Q: This site on a MerR family transcriptional regulator from Actinomycetes is mostly helical, and it mixes oily side chains with acidic ones. How does a nanobody cover the oily surface without stranding those charges away from water?

The target is: MRIGELSKATGVSSRALRYYEQQGLLRSERRPNGYREYAPESAEVVAFVQDMFHAGLSSDVIRDILPCAGDEHPRGDCAELLTRVRQIRDELVRQEHRIAERRRRLDAYLAYGYGARQLPAHAGAVR

The starting nanobody is: DVQLVESGGGLVQAGGSLRLSCAASGFTPNVFMSYWGRQAPGKGREWVSFIVSRNGNTAYASSVKGRFTISRDNAKNTLYLQMNNLKPEDTALYYCAKVLIGFLRIRRSWGQGTQVTVSS

A model of the two together, with the target as the first chain:
Amino acid sequence: MRIGELSKATGVSSRALRYYEQQGLLRSERRPNGYREYAPESAEVVAFVQDMFHAGLSSDVIRDILPCAGDEHPRGDCAELLTRVRQIRDELVRQEHRIAERRRRLDAYLAYGYGARQLPAHAGAVR
Amino acid sequence: DVQLVESGGGLVQAGGSLRLSCAASGFTPNVFMSYWGRQAPGKGREWVSFIVSRNGNTAYASSVKGRFTISRDNAKNTLYLQMNNLKPEDTALYYCAKVLIGFLRIRRSWGQGTQVTVSS
């Protein structure tokens, strides 16, 4: 399929698909007419890459994971990459805790009475 | 592990219609894409259509555009292929596949297929 068809099917812009190619996350073949052609497997890779970006992974991390995730899987450090993914997940858990603490502090300030008198009753519902 | 069972194949006259079904069973966490492929006698496997799980977008091989429609029913965990205006060239074993993550890799699960035969 051509880049426009891949873009419509995956919901990823043609500009982003070219960026994926530049980053080594996606491959295409040039046809004699000069157009890029993508195998159906490219839609699988694009969907995977998009999902990993949505999970908060960087392009460098995704590029390192792809050899472990694909059929062209070289024997390598996939266990180390799994450890890196776990570390990223653990950092997200710590960020959740930090965000929750910040919210609790603001709730306390709003409940102190001074802010509540100047705010409509709706301020307490934000919680 | 995912098990896929296709049904709805059979013998049909040219110009006719069939609806294929693919029932999925087992755990299906992180299915990214579902598709239909076919294999005609003496030919390699050919993709027919896919649907992307995240956004529901679809794509079709040029040979079937305007005649075939892929759809799904997530409540029944079933993938469909509506085939209209069938041609003798559509004669093939039709199989469904699901693409998912397993153990840090992209995995593909396949059905055994259902035969479609289009007579002139």
């Amino acid at each position: 399929m051509r880049i426009g068809e891949l873009s419509k099917a995956t919901g990823v812009s043609s500009r982003a698909l070219r960026y994926y190619e530049q980053q080594g996350l996606l491959r295409s073949e040039r046809r004699p007419n000069g157009y890029r052609e993508y195998a159906p497997e490219s839609a699988e890779v694009v969907a995977f890459v998009q999902d990993m970006f949505h999970a908060g992974l960087s392009s460098d991390v995704i590029r390192d994971i792809l050899p472990c995730a694909g059929d062209e899987h070289p024997r390598g450090d996939c266990a180390e990459l799994l450890t890196r993914v776990r570390q990223i997940r653990d950092e997200l858990v710590r960020q959740e805790h930090r965000i929750a603490e910040r919210r609790r502090r603001l709730d306390a300030y709003l409940a102190y009475g001074y802010g509540a008198r100047q705010l409509p009753a709706h301020a307490g519902a934000v919680r | 592990d995912v098990q896929l069972v296709e049904s709805g194949g059979g013998l049909v006259q040219a110009g006719g219609s069939l609806r294929l079904s693919c029932a999925a069973s087992g755990f299906t966490p992180n299915v990214f894409m579902s598709y239909w492929g076919r294999q005609a006698p003496g030919k390699g496997r050919e993709w027919v259509s896919f649907i992307v799980s995240r956004n529901g977008n679809t794509a079709y091989a040029s040979s079937v555009k305007g005649r075939f429609t892929i759809s799904r029913d997530n409540a029944k965990n079933t993938l469909y292929l509506q085939m209209n205006n069938l041609k003798p060239e559509d004669t093939a074993l039709y199989y469904c596949a699901k693409v998912l993550i397993g153990f840090l890799r992209i995995r593909r699960s396949w059905g055994q297929g259902t035969q479609v035969t289009v007579s002139s």

A: At the start, binder Phe32, Ile101 and Ile106 gather around target Phe48, while binder Arg108 pairs with target Glu44 and CDR2 hydrogen-bonds to the target's backbone. Numbering runs sequentially along each chain. All structures and binding changes here are computed predictions, not measurements. Each mutant is compared with the parent, meaning the best design so far.

Q: What does Met33Ile do in the binder's CDR1?

A: It ranks worse. Met33 lies against target Ala43 and Glu44. Isoleucine is shorter and branches near the backbone, so it may fit differently among the parent's side chains, but the mutant has no reliable pose to show how.

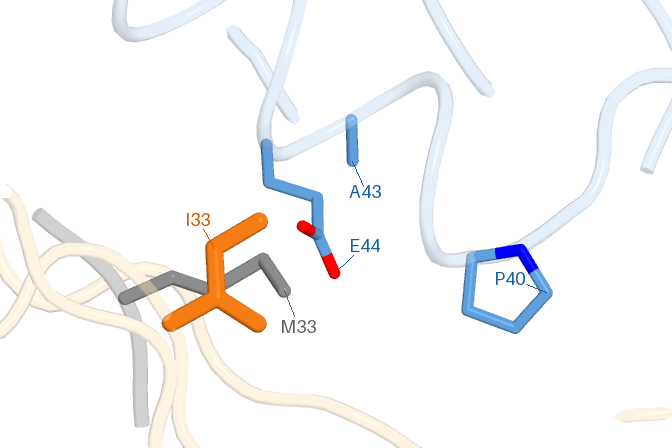
Met33Ile is shown near target Pro40, Ala43 and Glu44, with the old side chain gray, the new one orange and target residues blue. Each close-up shows one of several predicted models, with close polar atoms joined by dashes; some don't hold up in repeat predictions, and the text doesn't count them.

Q: And Val99His, in CDR3?

A: Computed binding goes down. Val99 rests on target Glu44. A larger, polar ring might crowd that spot, though the prediction cannot place this mutant with confidence.

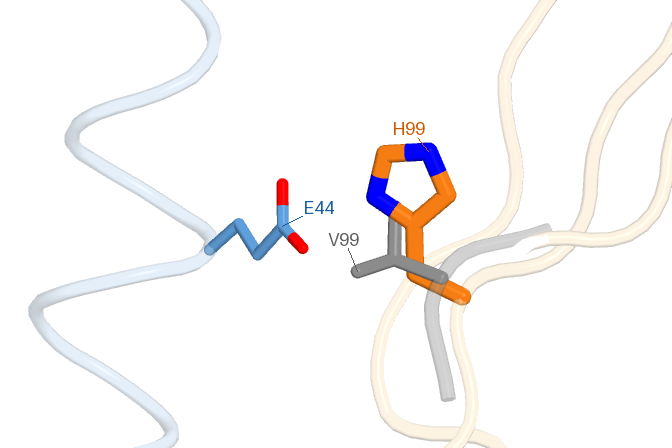
Val99His is shown beside target Glu44.

Q: How does Met33Leu fare together with Leu104Ile in CDR3?

A: The pair is expected to reduce affinity. In the parent, Met33 meets target Ala43 and Glu44, and Leu104 meets target Ile65 and Leu82. Both replacements stay hydrophobic, which suggests that shape matters, but their contacts are uncertain and neither can be blamed alone.

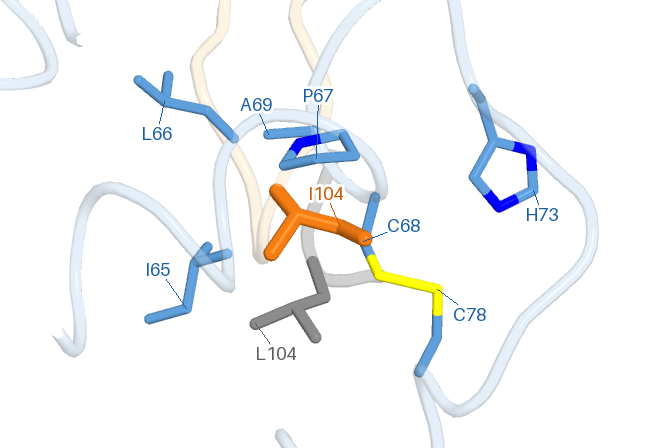
Leu104Ile is laid onto the parent's pose near target Ile65, Cys68 and Ala69.

Q: What about Met33Ile with Ile106Leu?

A: This mutant ranks worse. Ile106, in CDR3, touches target Phe48 and Ala69 and shares a backbone hydrogen bond with the latter. No dependable pose emerges, and since Met33Ile alone already loses ground, the leucine's effect is unclear.

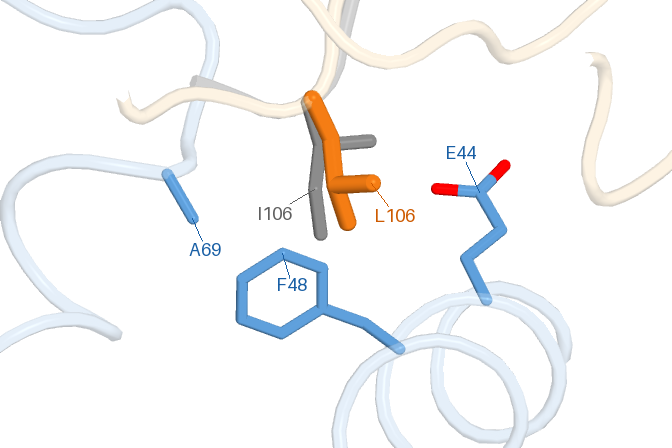
Ile106Leu is shown with target Glu44, Phe48 and Ala69.

Q: In CDR2, what follows from Arg54Val and Asn55Thr?

A: Computed binding drops. Arg54 leans on target His54, and Asn55 hydrogen-bonds to the backbone of target Thr10. Short, branched replacements may fail to reach those partners, although the new arrangement is too uncertain to tell.

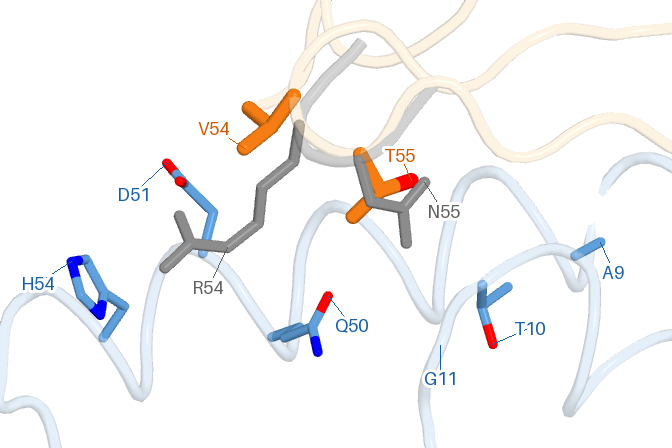
Arg54Val and Asn55Thr are laid onto the parent's pose near target Thr10, Asp51 and His54.

Q: And Phe50Val with Arg54Thr, both in CDR2?

A: It ranks about the same, so the parent stays. Phe50 covers target Met1, Ala9 and Ala43, whereas valine only grazes Met1. Thr54 gives up target His54 and finds no lasting partner. Binder Arg105 gains a hydrogen bond to the backbone of target Gly70, which may offset the losses.

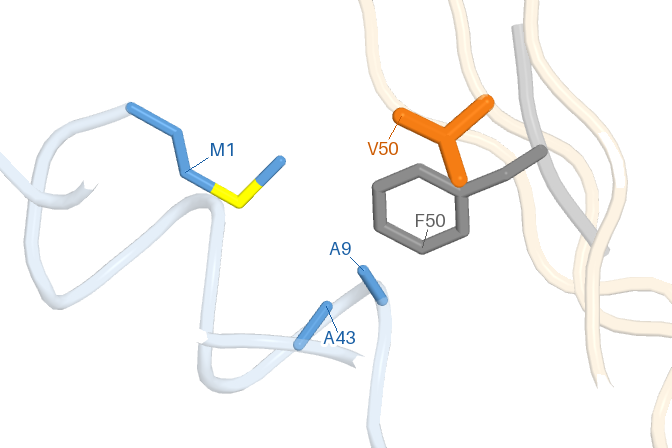
Phe50Val is shown with target Met1, Ala9 and Ala43.

Q: What happens with Met33Leu and Ile101Val?

A: Together they are expected to reduce affinity. Ile101, in CDR3, sits against target Phe48, and valine offers that ring less surface. Leucine also reshapes the side chain facing target Ala43 and Glu44. Without a trustworthy pose, either could be responsible.

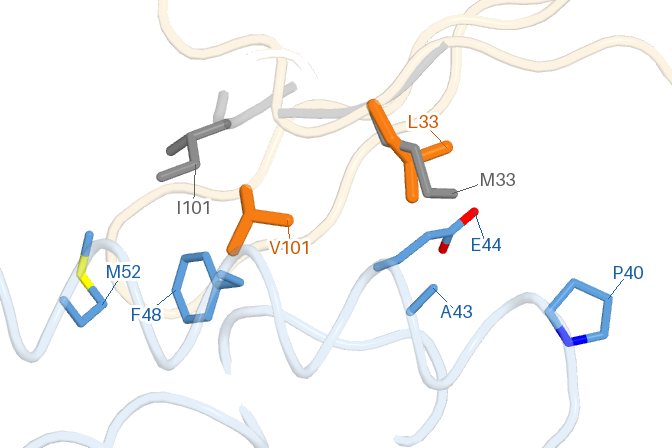
Ile101Val and Met33Leu are laid onto the parent's pose near target Ala43, Glu44 and Phe48.

Q: How about Arg54Tyr with Asn55Asp?

A: That ranks worse. Whether the contacts with target His54 and Thr10 survive is unresolved. The edits remove a positive charge and add a negative one, which plausibly suits the neighborhood of target Asp51 poorly.

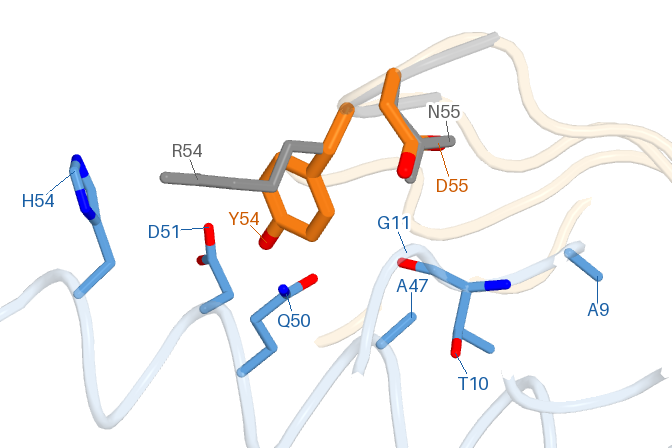
Arg54Tyr and Asn55Asp are laid onto the parent's pose near target Thr10, Asp51 and His54.

Q: What do Phe32Ile and Met33Ile do together in CDR1?

A: Computed binding goes up sharply, and this mutant becomes the parent. Ile32 keeps phenylalanine's contacts with target Ala47 and Phe48 and adds Asp51. Ile33 holds target Glu44 and trades Ala43 for Ala47, while binder Ile101 also reaches target Asp51.

Met33Ile alone ranks worse, so Phe32Ile makes the difference when Ile33 is present. Perhaps removing the ring lets both isoleucines settle against the helix. Whether Ile32 would help beside methionine is unknown.

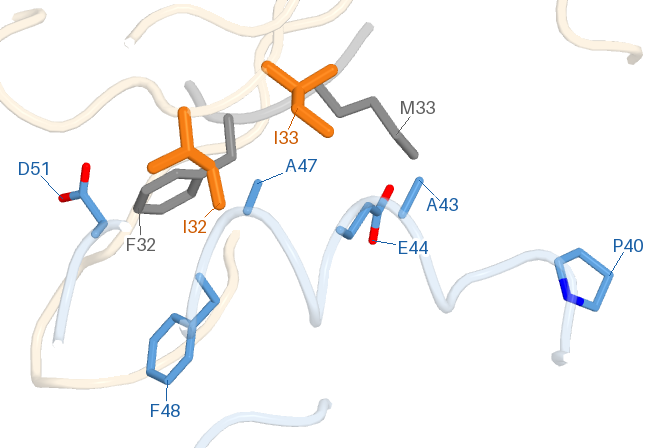
Phe32Ile and Met33Ile are shown with target Glu44, Ala47, Phe48 and Asp51.

Q: On that parent, what does Ile106Phe do?

A: It is expected to reduce affinity. Phenylalanine keeps the contact with target Phe48 and the backbone bond to Ala69, and it also presses on Ala69. However, binder Ile101 loses target Asp51, so the bulkier ring may displace nearby parts of CDR3.

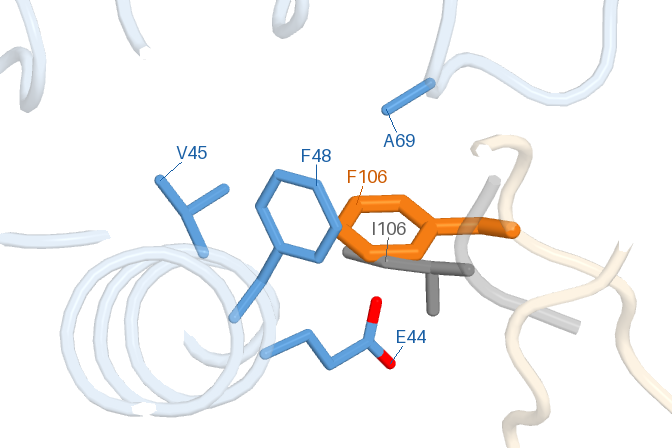
Ile106Phe is shown with target Val45, Phe48 and Ala69.

Q: And Ile32His with Val52Arg?

A: This ranks far worse. Ile32 lies across target Ala47, Phe48 and Asp51, while Val52, in CDR2, just brushes target Ala9 and Thr10. A polar ring could spoil the first patch and a long, charged chain could crowd the second, but no credible pose distinguishes these explanations.

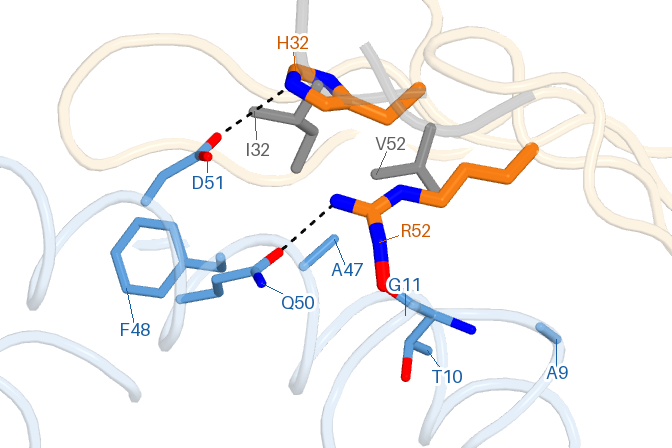
Val52Arg and Ile32His are shown with target Ala9, Thr10, Ala47, Phe48 and Asp51.

Q: What comes of Ile32Arg with Arg54Ser?

A: Computed binding goes down. Arg32 forms a salt bridge with target Asp51 but gives up isoleucine's packing. Ser54 loses arginine's hydrogen bond and contact with target His54. Binder Ile33, Asn55 and Ile101 also let go of target Ala47, Thr10 and Asp51, respectively. The new charge pair apparently cannot repay all that.

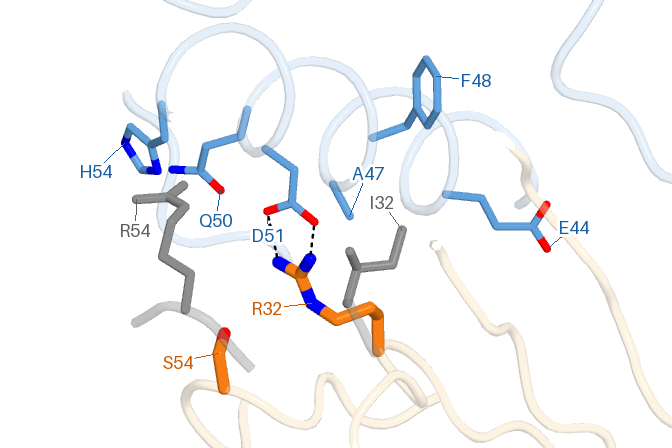
Ile32Arg and Arg54Ser are shown with target Ala47, Phe48, Asp51 and His54.

Q: How do Asn57Arg in CDR2 and Arg108Tyr in CDR3 fare?

A: They are expected to reduce affinity greatly. Arg57 keeps asparagine's hydrogen bond to the backbone of target Lys8 but loses the one to Ala9. Tyr108 abandons the salt bridge with target Glu44 and makes no stable contact.

The binder shifts: its Phe50 picks up target Pro40, but Ile32 leaves target Ala47 and Phe48, and Ile33 leaves target Glu44. Either edit could be unseating CDR1.

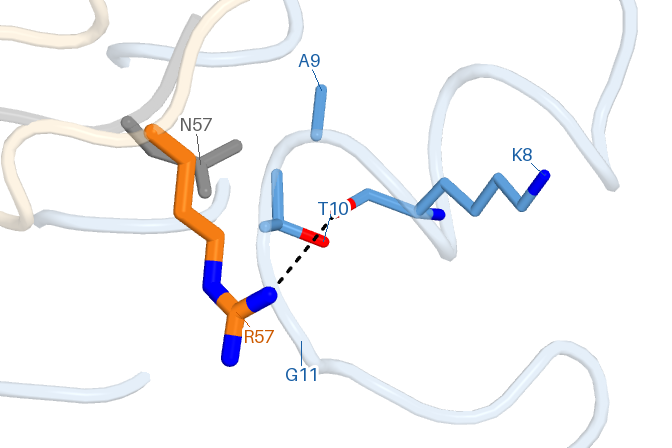
Asn57Arg is shown near target Lys8, Ala9, Thr10 and Gly11, with the parent laid onto the new pose.

Q: What about Phe103Gly with Arg108His, both in CDR3?

A: The mutant ranks better, and both edits carry forward. Position 103 only skims target Leu82 before and after. His108 replaces the salt bridge to target Glu44 with a hydrogen bond and close packing. That fit may help, or glycine may relax the loop; the credit cannot be divided.

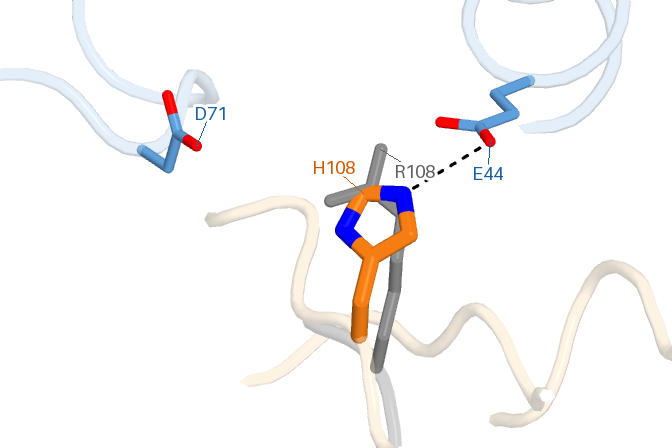
Arg108His is shown with target Glu44 and Asp71.

Q: And Val52Phe with His108Lys?

A: Computed binding falls. Phe52 spreads over target Ala9, Thr10, Ala43 and Ala47, where valine makes little contact, and Lys108 swaps histidine's hydrogen bond and packing for a salt bridge with target Glu44. These contacts look reasonable and do not explain the decline.

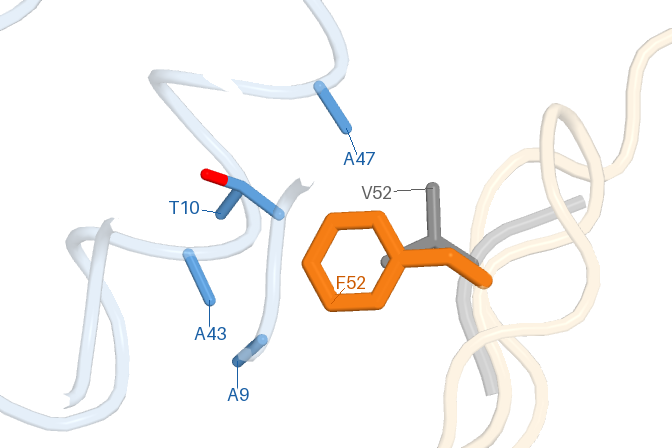
Val52Phe is shown with target Ala9, Thr10, Ala43 and Ala47.

Q: What does Tyr35Lys do in CDR1?

A: It is expected to enhance affinity and is kept. Tyrosine hardly reaches target Glu44, whereas lysine forms a salt bridge with it, probably compensating an acid that the binder partly covers. Binder Ile32 gains contact with target Asp51 relative to this parent, as does binder Leu104 with target Leu81. His108 stops packing against target Glu44 but retains its hydrogen bond.

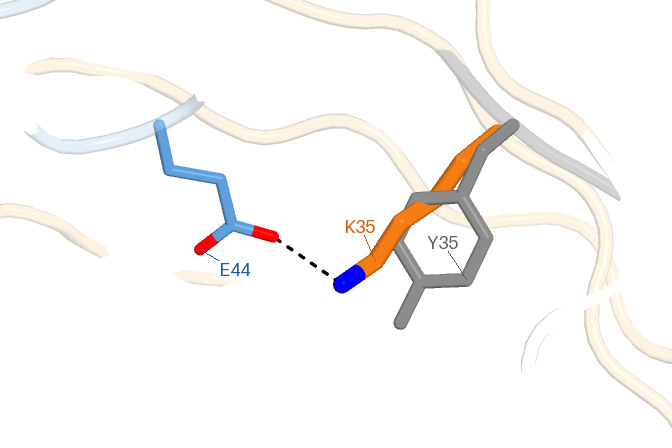
Tyr35Lys is shown beside target Glu44.

Q: Which design ranks best overall?

A: The one carrying Phe32Ile, Met33Ile, Tyr35Lys, Phe103Gly and Arg108His. It ranks far better than the start, and its interface is confidently predicted.

Its sequence is: DVQLVESGGGLVQAGGSLRLSCAASGFTPNVIISKWGRQAPGKGREWVSFIVSRNGNTAYASSVKGRFTISRDNAKNTLYLQMNNLKPEDTALYYCAKVLIGGLRIRHSWGQGTQVTVSS

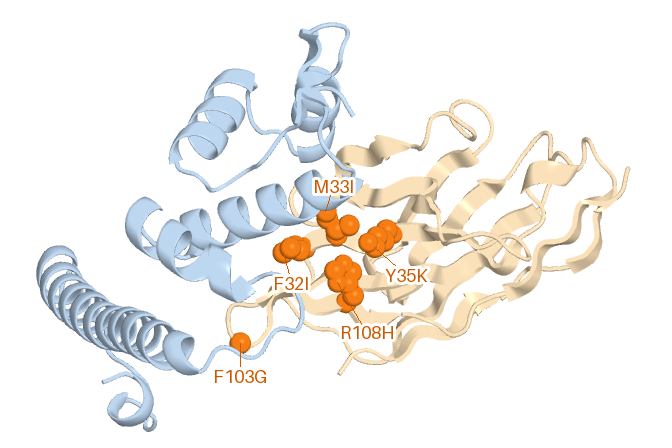
The whole final complex is shown with the target pale blue, the binder pale orange and side chains that differ from the start as orange spheres.

Q: So what does this target want from a binder?

A: The predictions favor compact hydrophobic side chains around target Ala47 and Phe48: isoleucines together at binder 32 and 33, supported by Ile101 and Ile106. Binder Leu104 covers the oily patch around target Ile65 and Leu82. For target Glu44, they favor a positive charge from binder Lys35 alongside a hydrogen bond from His108.

In CDR2, the best design keeps Asn55 and Asn57 bonded to the target's backbone, and Arg54 against target Asp51 and His54, although replacing Arg54 and Phe50 together is about neutral in the starting design.

The predictions disfavor Ile33 beside Phe32, histidine at binder 99 and phenylalanine at 106. Mutants with polar or charged residues at binder 32, bulky ones at 52 or a replaced Asn55 or Asn57 also rank worse, though each carries another edit. An added contact or salt bridge is best judged by what happens to the packing around it.